# Substitutions in a minibinder against a deazaflavin-dependent oxidoreductase

The starting design is an 80-residue, three-helix minibinder that rests mainly with its second and third helices against its target, a deazaflavin-dependent oxidoreductase of the nitroreductase family from Actinomycetota.

Target sequence: MGLRRAAIKTMGRAHRLVYRASGGRVLGRVAGMPVLLLTTTGRRTGTARTTPLTYFRDGDDLLVVGSNGGEERAPGWLLNLRAHPEATVTIGRERHEVTARTAGAEERARLWPAIVATYPGYAAYERRTTRAIPVVVLARARPGG

Starting design: SSVEAYLKKFKKFLTGLGIELTEEELKELGQALIDYKKAYDKVVKELGPITSDEDVELFSFLREAASEIFDNPDFLGFFQ

Structure prediction before any mutation:
Amino acid sequence: MGLRRAAIKTMGRAHRLVYRASGGRVLGRVAGMPVLLLTTTGRRTGTARTTPLTYFRDGDDLLVVGSNGGEERAPGWLLNLRAHPEATVTIGRERHEVTARTAGAEERARLWPAIVATYPGYAAYERRTTRAIPVVVLARARPGG
Amino acid sequence: SSVEAYLKKFKKFLTGLGIELTEEELKELGQALIDYKKAYDKVVKELGPITSDEDVELFSFLREAASEIFDNPDFLGFFQ
């Protein structure tokens, strides 16, 4: 039965249309947290896959959390980024090319307290899962020096 | 009906933001919102946990986003 999968596809398509049509003014925050659209290369299909995610900032970098709601299985967008780290981020009407990397242990330790302060649910997810919940850094493309 | 009323208010809101949509874009948005609400209503009526998909976080996010549009009188009142 693909009922939940069909619902996810329908809701995702509608969310993207509403977000894009409003320039992120509608559905650009959910549960008080800011939202971007992340477009990755599907690891199985090679086609573009767009997912809304809450995000955080660290200077010019964007941060997304691979919690998958506390599930042991990594979210699909993270698996896509592991296979192909170049991606596109839409924030409002602006589109940015990014390269993804997972924060190392020291960097994660620096970033995690502010992330949990914003959404304490991530700490609860970490307690329920045996895998480390990664912080993914989306570094925006910059001209070479 | 209620989706149609919402779409009319949403179009007015977007126009106030300086966002103009073609007739084709409006039809696509309207159908997408109808489909979104149908999918949301089906999910809301289902009481079991979300355990079968690798995209559990995405599904939960989209349910929360839908509730902010379709069940939140403060959001709907924003368009009045």
């Amino acid at each position: 039965m693909g009922l939940r999968r069909a619902a996810i596809k329908t809701m995702g398509r509608a969310h993207r249309l509403v977000y894009r049509a409003s320039g992120g003014r509608v559905l650009g925050r959910v549960a008080g947290m800011p939202v971007l659209l992340l477009t990755t290369t599907g690891r199985r299909t090679g086609t573009a896959r767009t997912t809304p995610l809450t995000y955080f900032r660290d200077g010019d970098d964007l941060l997304v959390v691979g919690s998958n709601g506390g599930e042991e299985r990594a979210p699909g967008w993270l698996l896509n980024l592991r296979a192909h780290p170049e991606a596109t981020v839409t924030i409002g009407r602006e589109r940015h090319e990014v390269t993804a990397r997972t924060a190392g242990a020291e960097e994660r330790a620096r970033l995690w307290p502010a992330i949990v302060a914003t959404y304490p649910g991530y700490a609860a997810y970490e307690r329920r899962t045996t895998r480390a919940i990664p912080v993914v850094v989306l570094a925006r493309a910059r001209p070479g020096g | 009906s209620s989706v149609e009323a919402y779409l009319k208010k949403f179009k007015k809101f977007l126009t106030g933001l300086g966002i103009e949509l073609t007739e084709e874009e409006l039809k696509e948005l309207g159908q997408a919102l109808i489909d979104y609400k149908k999918a949301y209503d089906k999910v809301v009526k289902e009481l079991g946990p979300i355990t079968s998909d690798e995209d559990v976080e995405l599904f939960s996010f989209l349910r929360e986003a839908a509730s902010e549009i379709f069940d939140n009188p403060d959001f709907l009142g924003f368009f009045q």

Binder helix 2 runs along the target's N-terminal helix, from Ala7 to Val18. Binder helix 3 meets the same helix and reaches target Val30, Pro52 and Asn68. All structures and outcomes here come from computation, and none from measurement. Each step alters the template, meaning the best binder so far.

## Step 1: Tyr36Val, Ala39Tyr, Leu62Met

Binder Tyr36 and Ala39 in helix 2 and Leu62 in helix 3 surround target Met11. What happens when bulk is redistributed among them?

Result: The predicted effect is strongly negative, and no reliable binding mode emerges. Valine may leave a gap while the new tyrosine crowds the target helix.

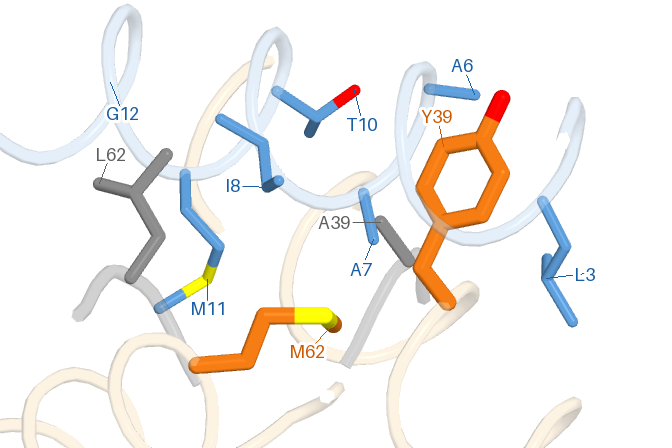
Leu62Met and Ala39Tyr near target Ala7, Thr10 and Met11, with old side chains gray, new ones orange and target residues blue. These views use one predicted model apiece and draw its polar contacts as dashes; the text goes by what most predictions agree on, which may be fewer bonds.

## Step 2: Leu33Met, Phe78Leu

Binder Leu33 in helix 2 lies against target Val18, while loop residue Phe78 has no consistent partner. How do these hydrophobic exchanges fare?

Result: Predicted affinity rises, and this becomes the template. Met33 keeps the contact, Leu78 stays off the interface, and binder Leu17 gains a backbone hydrogen bond to target Arg25. Flexible methionine may fit better, though either substitution could be responsible.

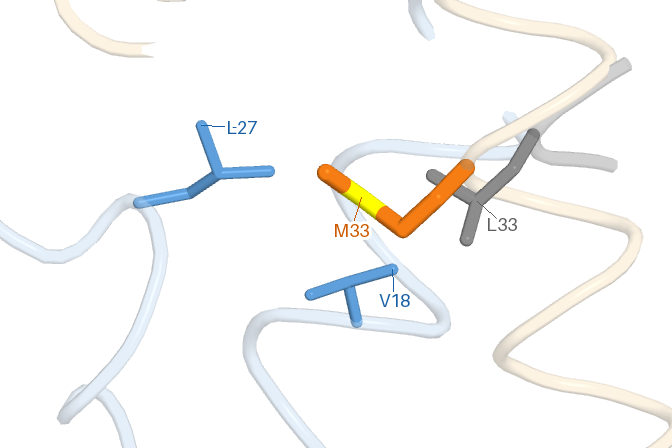
Leu33Met beside target Val18 and Leu27.

## Step 3: Gly18Asp, Ile19Val, Asp53Glu

In the binder's loops, the Gly18 backbone hydrogen-bonds to target Arg25, Ile19 touches target Ser22 and Arg25, and Asp53 meets target Glu71. Does changing them matter?

Result: The set is predicted to be tolerated, with essentially no change, so the template stays. Asp18 and Val19 preserve their contacts, while Glu53 only grazes target Arg73. Gains and losses along binder helix 2 may offset each other.

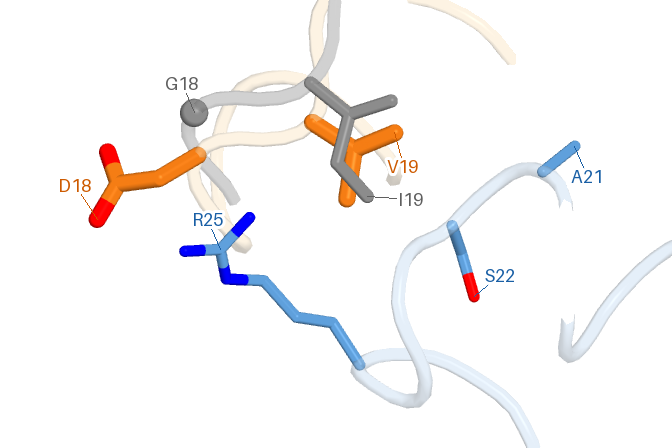
Ile19Val and Gly18Asp beside target Ala21, Ser22 and Arg25.

## Step 4: Glu57Ala, Glu68Asn

In binder helix 3, Glu57 touches target Asn68 and hydrogen-bonds to target Trp77. Binder Glu68 touches target Val30 and hydrogen-bonds to the backbone of target Ala31. Can shorter, neutral residues serve?

Result: The calculation strongly disfavors the pair. Ala57 still meets target Asn68, but the new asparagine only brushes its neighbors. Both hydrogen bonds disappear, which probably explains the loss.

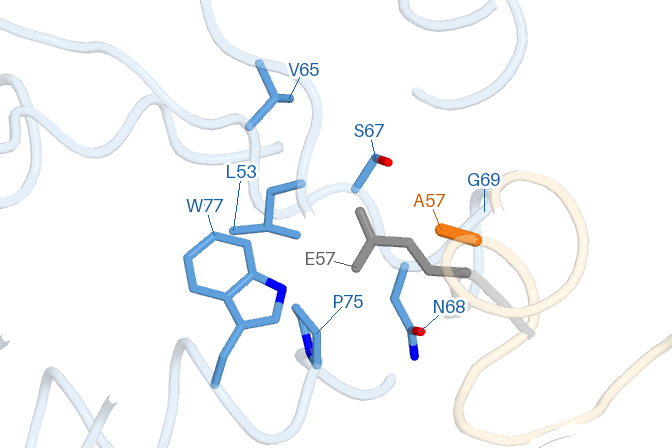
Glu57Ala near target Ser67, Asn68 and Trp77.

## Step 5: Asp35Tyr, Glu57Ser

Binder Asp35 in helix 2 lightly touches target Thr10, and binder Glu57 reaches target Trp77. What follows from an aromatic ring at the first site and a small hydroxyl at the second?

Result: Predicted affinity falls sharply, and the binder's placement becomes uncertain. Serine is probably too short to replace glutamate's hydrogen bond, although the tyrosine may also contribute.

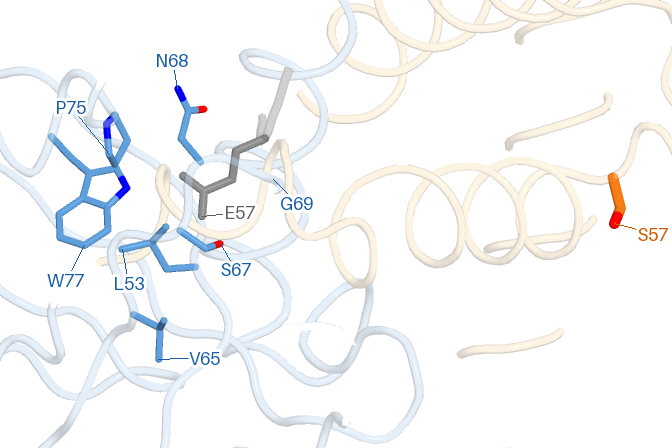
Glu57Ser, overlaid on the template's pose, near target Asn68 and Trp77.

## Step 6: Ala39Trp, Ile50Asp, Glu57Asn

Binder Ala39 nestles among target Ala7, Thr10 and Met11. The binder's loop residue Ile50 grazes target Arg4, and its Glu57 bonds to target Trp77. How does this combination compare?

Result: It is predicted to be very damaging, with no dependable complex. Tryptophan likely overfills the space around alanine, and asparagine lacks glutamate's reach and charge.

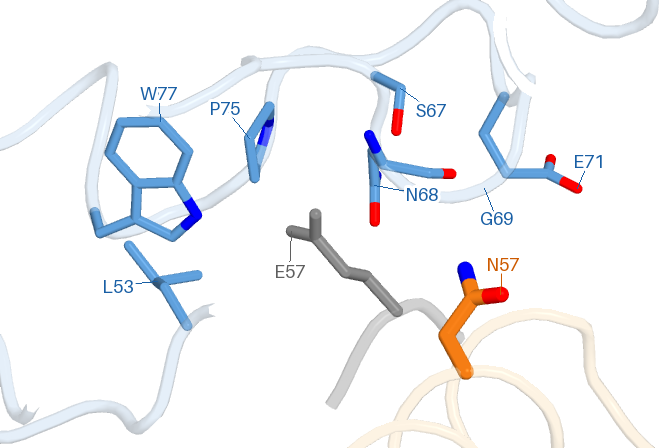
Glu57Asn, overlaid on the template's pose, near target Asn68, Glu71 and Trp77.

## Step 7: Glu57Gln, Glu68Lys

These binder glutamates accept hydrogen bonds from target Trp77 and Ala31, respectively. What if the first is neutralized and the second reverses its charge?

Result: The predicted effect is large and negative, leaving the arrangement unresolved. Lysine cannot accept a bond from a backbone NH. Glutamine preserves length, so charge may matter at binder position 57, but the lysine alone could account for the outcome.

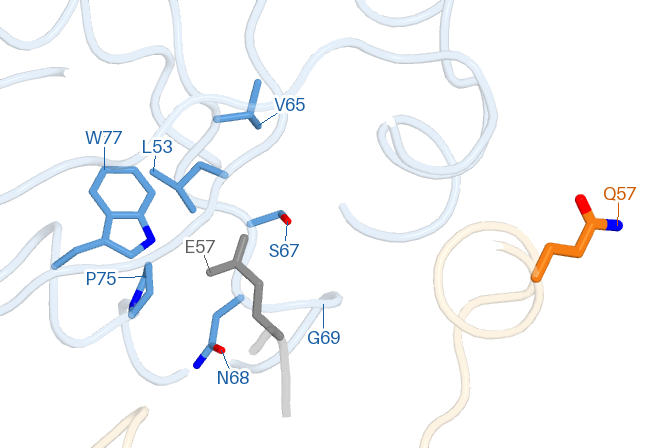
Glu57Gln, overlaid on the template's pose, near target Asn68 and Trp77.

## Step 8: Glu28Ile, Glu57Asp

Binder Glu28 in helix 2 skims target Leu17, while binder Glu57 meets target Asn68 and Trp77. What do a hydrophobic residue and a shorter acid achieve?

Result: Predicted affinity falls steeply. The binder shifts, Asp57 has no stable partner, and Ile28 only grazes target Arg13 and Leu17. Contacts with target Ala21, Arg25 and Glu71 are also lost. Charge without reach seems insufficient at binder position 57, though Ile28 may share the blame.

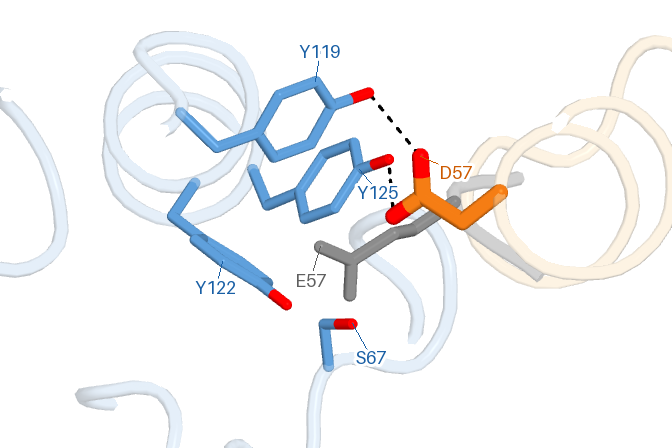
Glu57Asp, with the old binder overlaid on the new pose, near target Ser67, Tyr119, Tyr122 and Tyr125.

## Step 9: Leu29Arg, Lys42Ala

In binder helix 2, Leu29 sits against target Val18 and Ala21, whereas Lys42 makes no lasting contact. What comes of relocating a positive charge this way?

Result: The variant is heavily disfavored by the calculation and cannot be placed reliably. The likelier cause is arginine, whose charge would face a nonpolar patch.

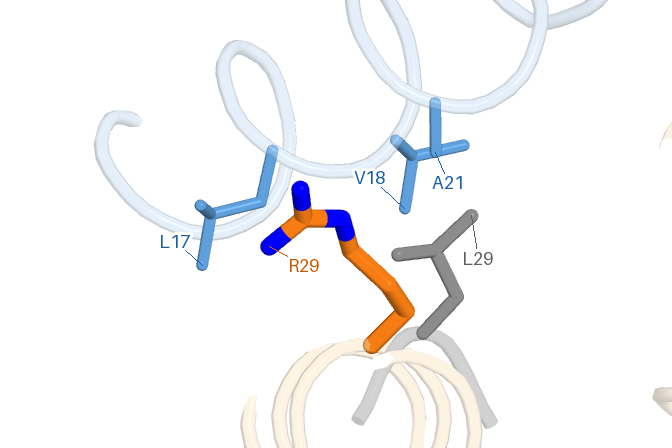
Leu29Arg beside target Leu17, Val18 and Ala21.

## Step 10: Leu58Ile, Ala65Lys

In binder helix 3, Leu58 touches target Ile8 and Pro52, and Ala65 lies just within reach of target His15, Leu27 and Val30. How are altered branching and a long, charged side chain received?

Result: Together they are predicted to be highly damaging, and no clear docking remains. Lysine may be too large for its site, and β-branched isoleucine may fit the helix less well.

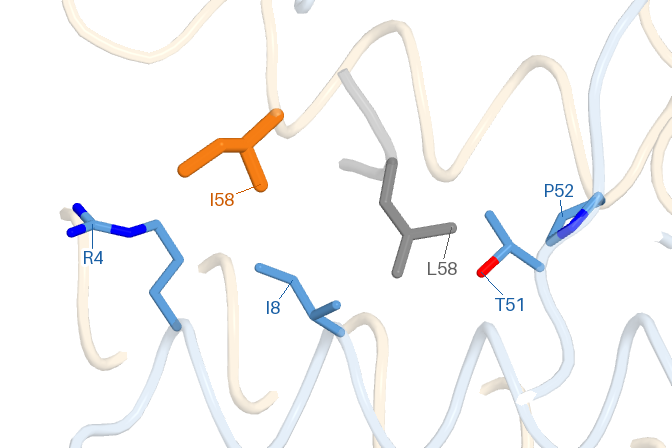
Leu58Ile, overlaid on the template's pose, near target Ile8 and Pro52.

## Step 11: Leu29Pro, Glu57Ser

Binder Leu29 covers target Val18 and Ala21, and binder Glu57 bonds to target Trp77. What do proline and serine do here?

Result: Predicted affinity falls far below the template's, with no trustworthy geometry. Proline probably disturbs helix 2, since it lacks a backbone NH, and serine again shortens position 57.

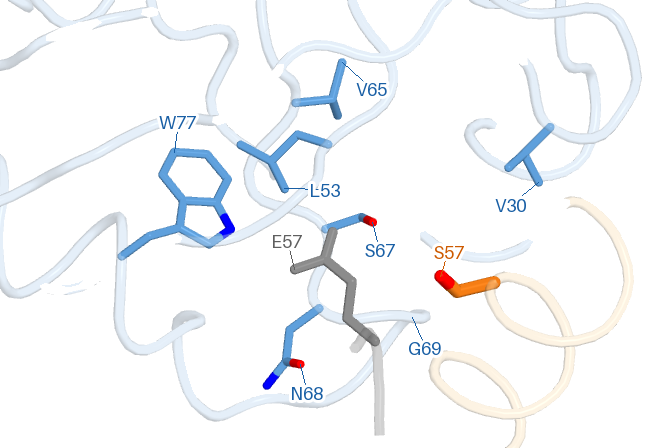
Glu57Ser, overlaid on the template's pose, near target Leu53, Asn68 and Trp77.

## Step 12: Tyr36Phe, Leu62His, Ala65Gln

Binder Tyr36 contacts target Met11, Ala14, His15 and Leu27. Binder Leu62 meets target Met11, Gly12 and His15, with binder Ala65 nearby. What if the ring loses its hydroxyl while the other two turn polar?

Result: The calculation strongly disfavors the set and settles on no convincing pose. Burying histidine and glutamine may be costly, and the hydroxyl's role cannot be separated out.

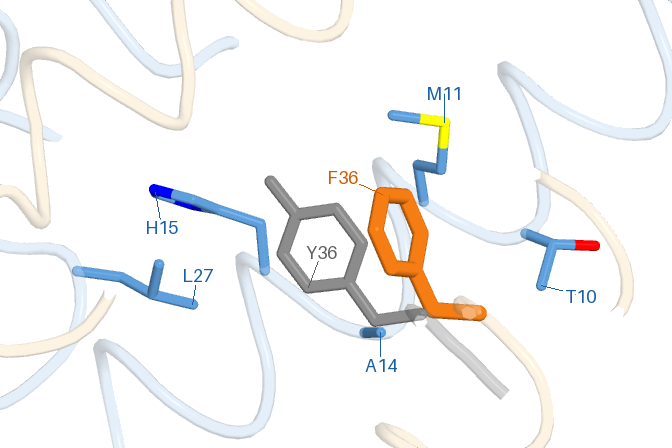
Tyr36Phe, overlaid on the template's pose, near target Met11, His15 and Leu27.

## Step 13: Val3Arg, Phe59Thr, Glu64Ser

Binder Val3 in helix 1 has no regular target partner. In binder helix 3, Phe59 touches target Ile8 and Glu64 touches target Val30. What results from adding a charge and trimming both contact residues?

Result: The combination is predicted to be advantageous and becomes the template. Thr59 retains its contact, Ser64 only brushes target Val30, and Arg3 remains unengaged. Binder Tyr40 now meets target Met11, while target Arg4 gains a backbone hydrogen bond with binder Leu47 and contact with binder Glu54. The smaller threonine may let the target helix settle closer, but no substitution is tested alone.

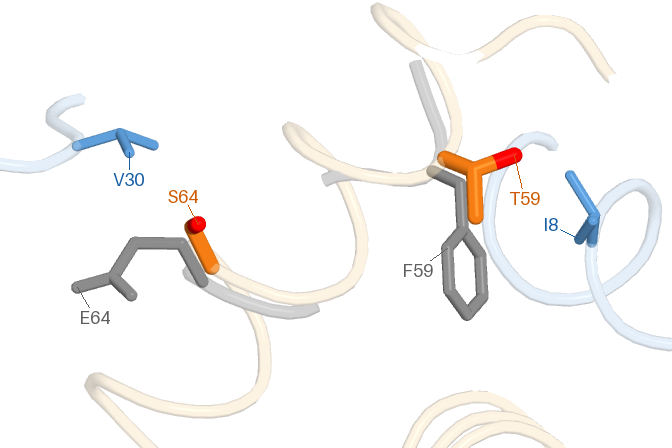
Phe59Thr and Glu64Ser beside target Ile8 and Val30.

## Step 14: Leu47Asn, Glu68Ala

Binder Leu47, ending helix 2, rests against target Leu3 and Arg4 and bonds to the latter through its backbone. Binder Glu68 bonds to target Ala31. How do asparagine and alanine compare?

Result: The predicted effect is severely negative, and the complex is poorly defined. Alanine cannot make the side-chain hydrogen bond, and asparagine presumably suits target Leu3 less well.

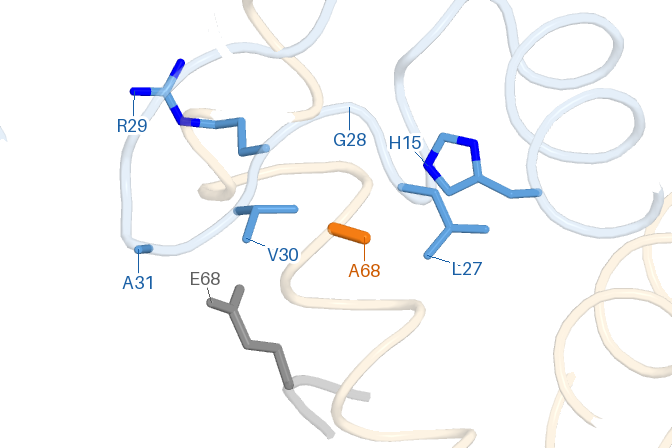
Glu68Ala, overlaid on the template's pose, near target Val30 and Ala31.

## Step 15: Ile19Ser, Met33Glu, Phe61Tyr

Binder Ile19 touches target Ser22 and Arg25, and binder Met33 meets target Val18. Phe61, in binder helix 3, sits among target His15, Val30, Val35, Pro52 and Leu53. What happens when all three become more polar?

Result: Predicted affinity falls greatly, without a credible binding mode. Each substitution could weaken hydrophobic packing, since polar groups give up water when buried.

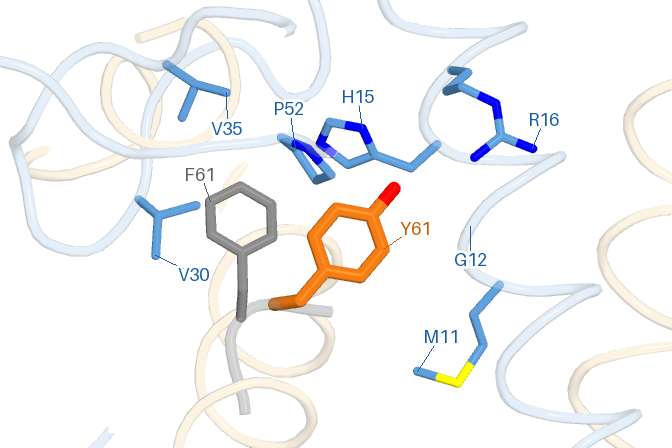
Phe61Tyr, overlaid on the template's pose, among target His15, Val30, Val35 and Pro52.

## Step 16: Ile19Tyr, Ala65Phe, Glu68Met

The binder's Ile19 lies by target Arg25, its Ala65 grazes target His15, Leu27 and Val30, and its Glu68 bonds to target Ala31. What does extra aromatic and nonpolar surface bring?

Result: The set is predicted to be very damaging, and its orientation is uncertain. Phenylalanine may crowd the interface, while methionine gives up glutamate's hydrogen bond.

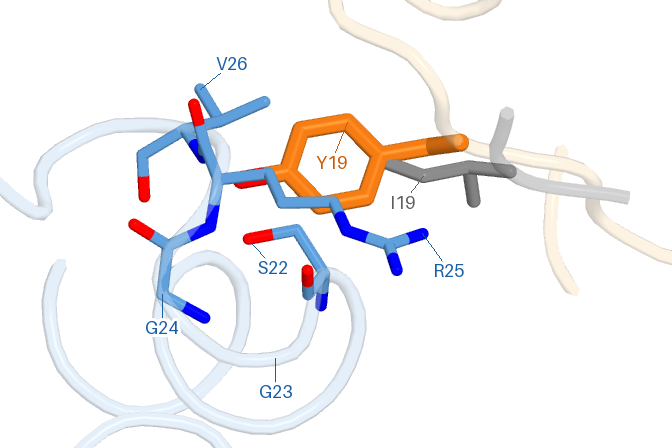
Ile19Tyr, overlaid on the template's pose, near target Ser22, Arg25 and Val26.

## Step 17: Ala39Gly, Glu54Phe

Binder Ala39 fits against target Ala7, Thr10 and Met11, and binder loop residue Glu54 forms a salt bridge with target Arg4. What if the methyl goes and the acid becomes aromatic?

Result: The pair is strongly disfavored by the calculation. Gly39 keeps only faint contact, and Phe54 skims target Arg5, Ile8 and Arg73 with no salt bridge. Binder Tyr36 trades packing for a hydrogen bond at target His15, binder Val43 reaches target Ile8, and binder Tyr40 leaves target Met11. The new contacts apparently cannot repay the losses.

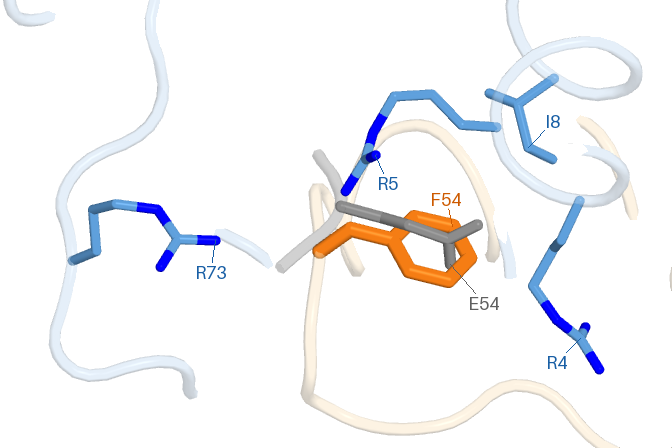
Glu54Phe near target Arg4, Arg5, Ile8 and Arg73.

## Step 18: Gly18Tyr, Ala39Arg, Leu47Asn

The binder's Gly18 bonds through its backbone to target Arg25, its Ala39 faces target Ala7, Thr10 and Met11, and its Leu47 meets target Leu3 and Arg4. How do two enlargements and a polar replacement fare?

Result: Predicted affinity falls sharply, and no placement is dependable. Arginine probably cannot fit alanine's niche, though the other substitutions may add to the cost.

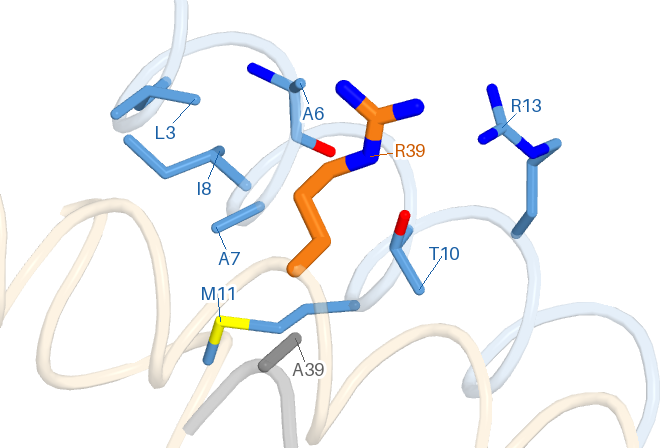
Ala39Arg, overlaid on the template's pose, near target Ala7, Thr10 and Met11.

## The final design

The best design is the template from step 13, carrying Val3Arg, Leu33Met, Phe59Thr, Glu64Ser and Phe78Leu. Its predicted affinity is far above that of the start, and its interface is modelled with confidence.

Final sequence: SSREAYLKKFKKFLTGLGIELTEEELKELGQAMIDYKKAYDKVVKELGPITSDEDVELTSFLRSAASEIFDNPDFLGLFQ

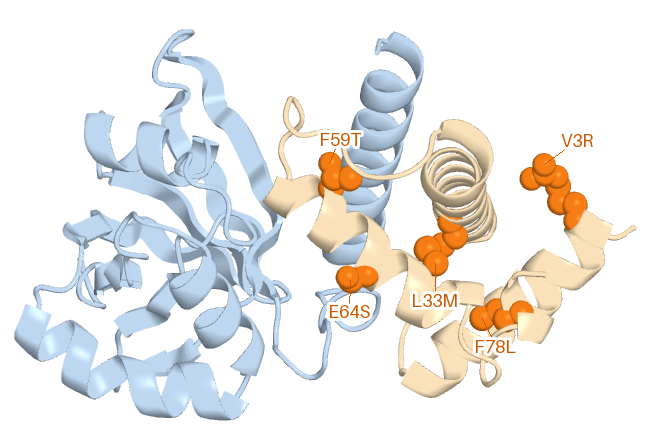
The final complex, with the target pale blue, the binder pale orange and side chains that differ from the start as orange spheres.

## What this target wants from a binder

The predictions favor close nonpolar packing along the target's N-terminal helix and the adjoining pocket, supplied by binder Leu29, Met33, Tyr36, Leu47, Leu58, Phe61 and Leu62. They favor alanine at binder positions 39 and 65: every variant with a larger residue there fares much worse, as does the one with Gly39. Smaller polar residues are acceptable at binder positions 59 and 64.

Around this core, the predictions favor glutamates at binder position 57 for target Trp77, at 68 for the backbone of target Ala31, and at 54 for target Arg4. Binder backbone groups also hold target Arg4 and Arg25.

The calculations argue against shortening or neutralizing those glutamates, putting charged or polar groups into the core, and placing proline in helix 2. Because substitutions always come in groups, these preferences are inferences, best supported at binder positions 57, 68 and 39, where varied replacements point the same way.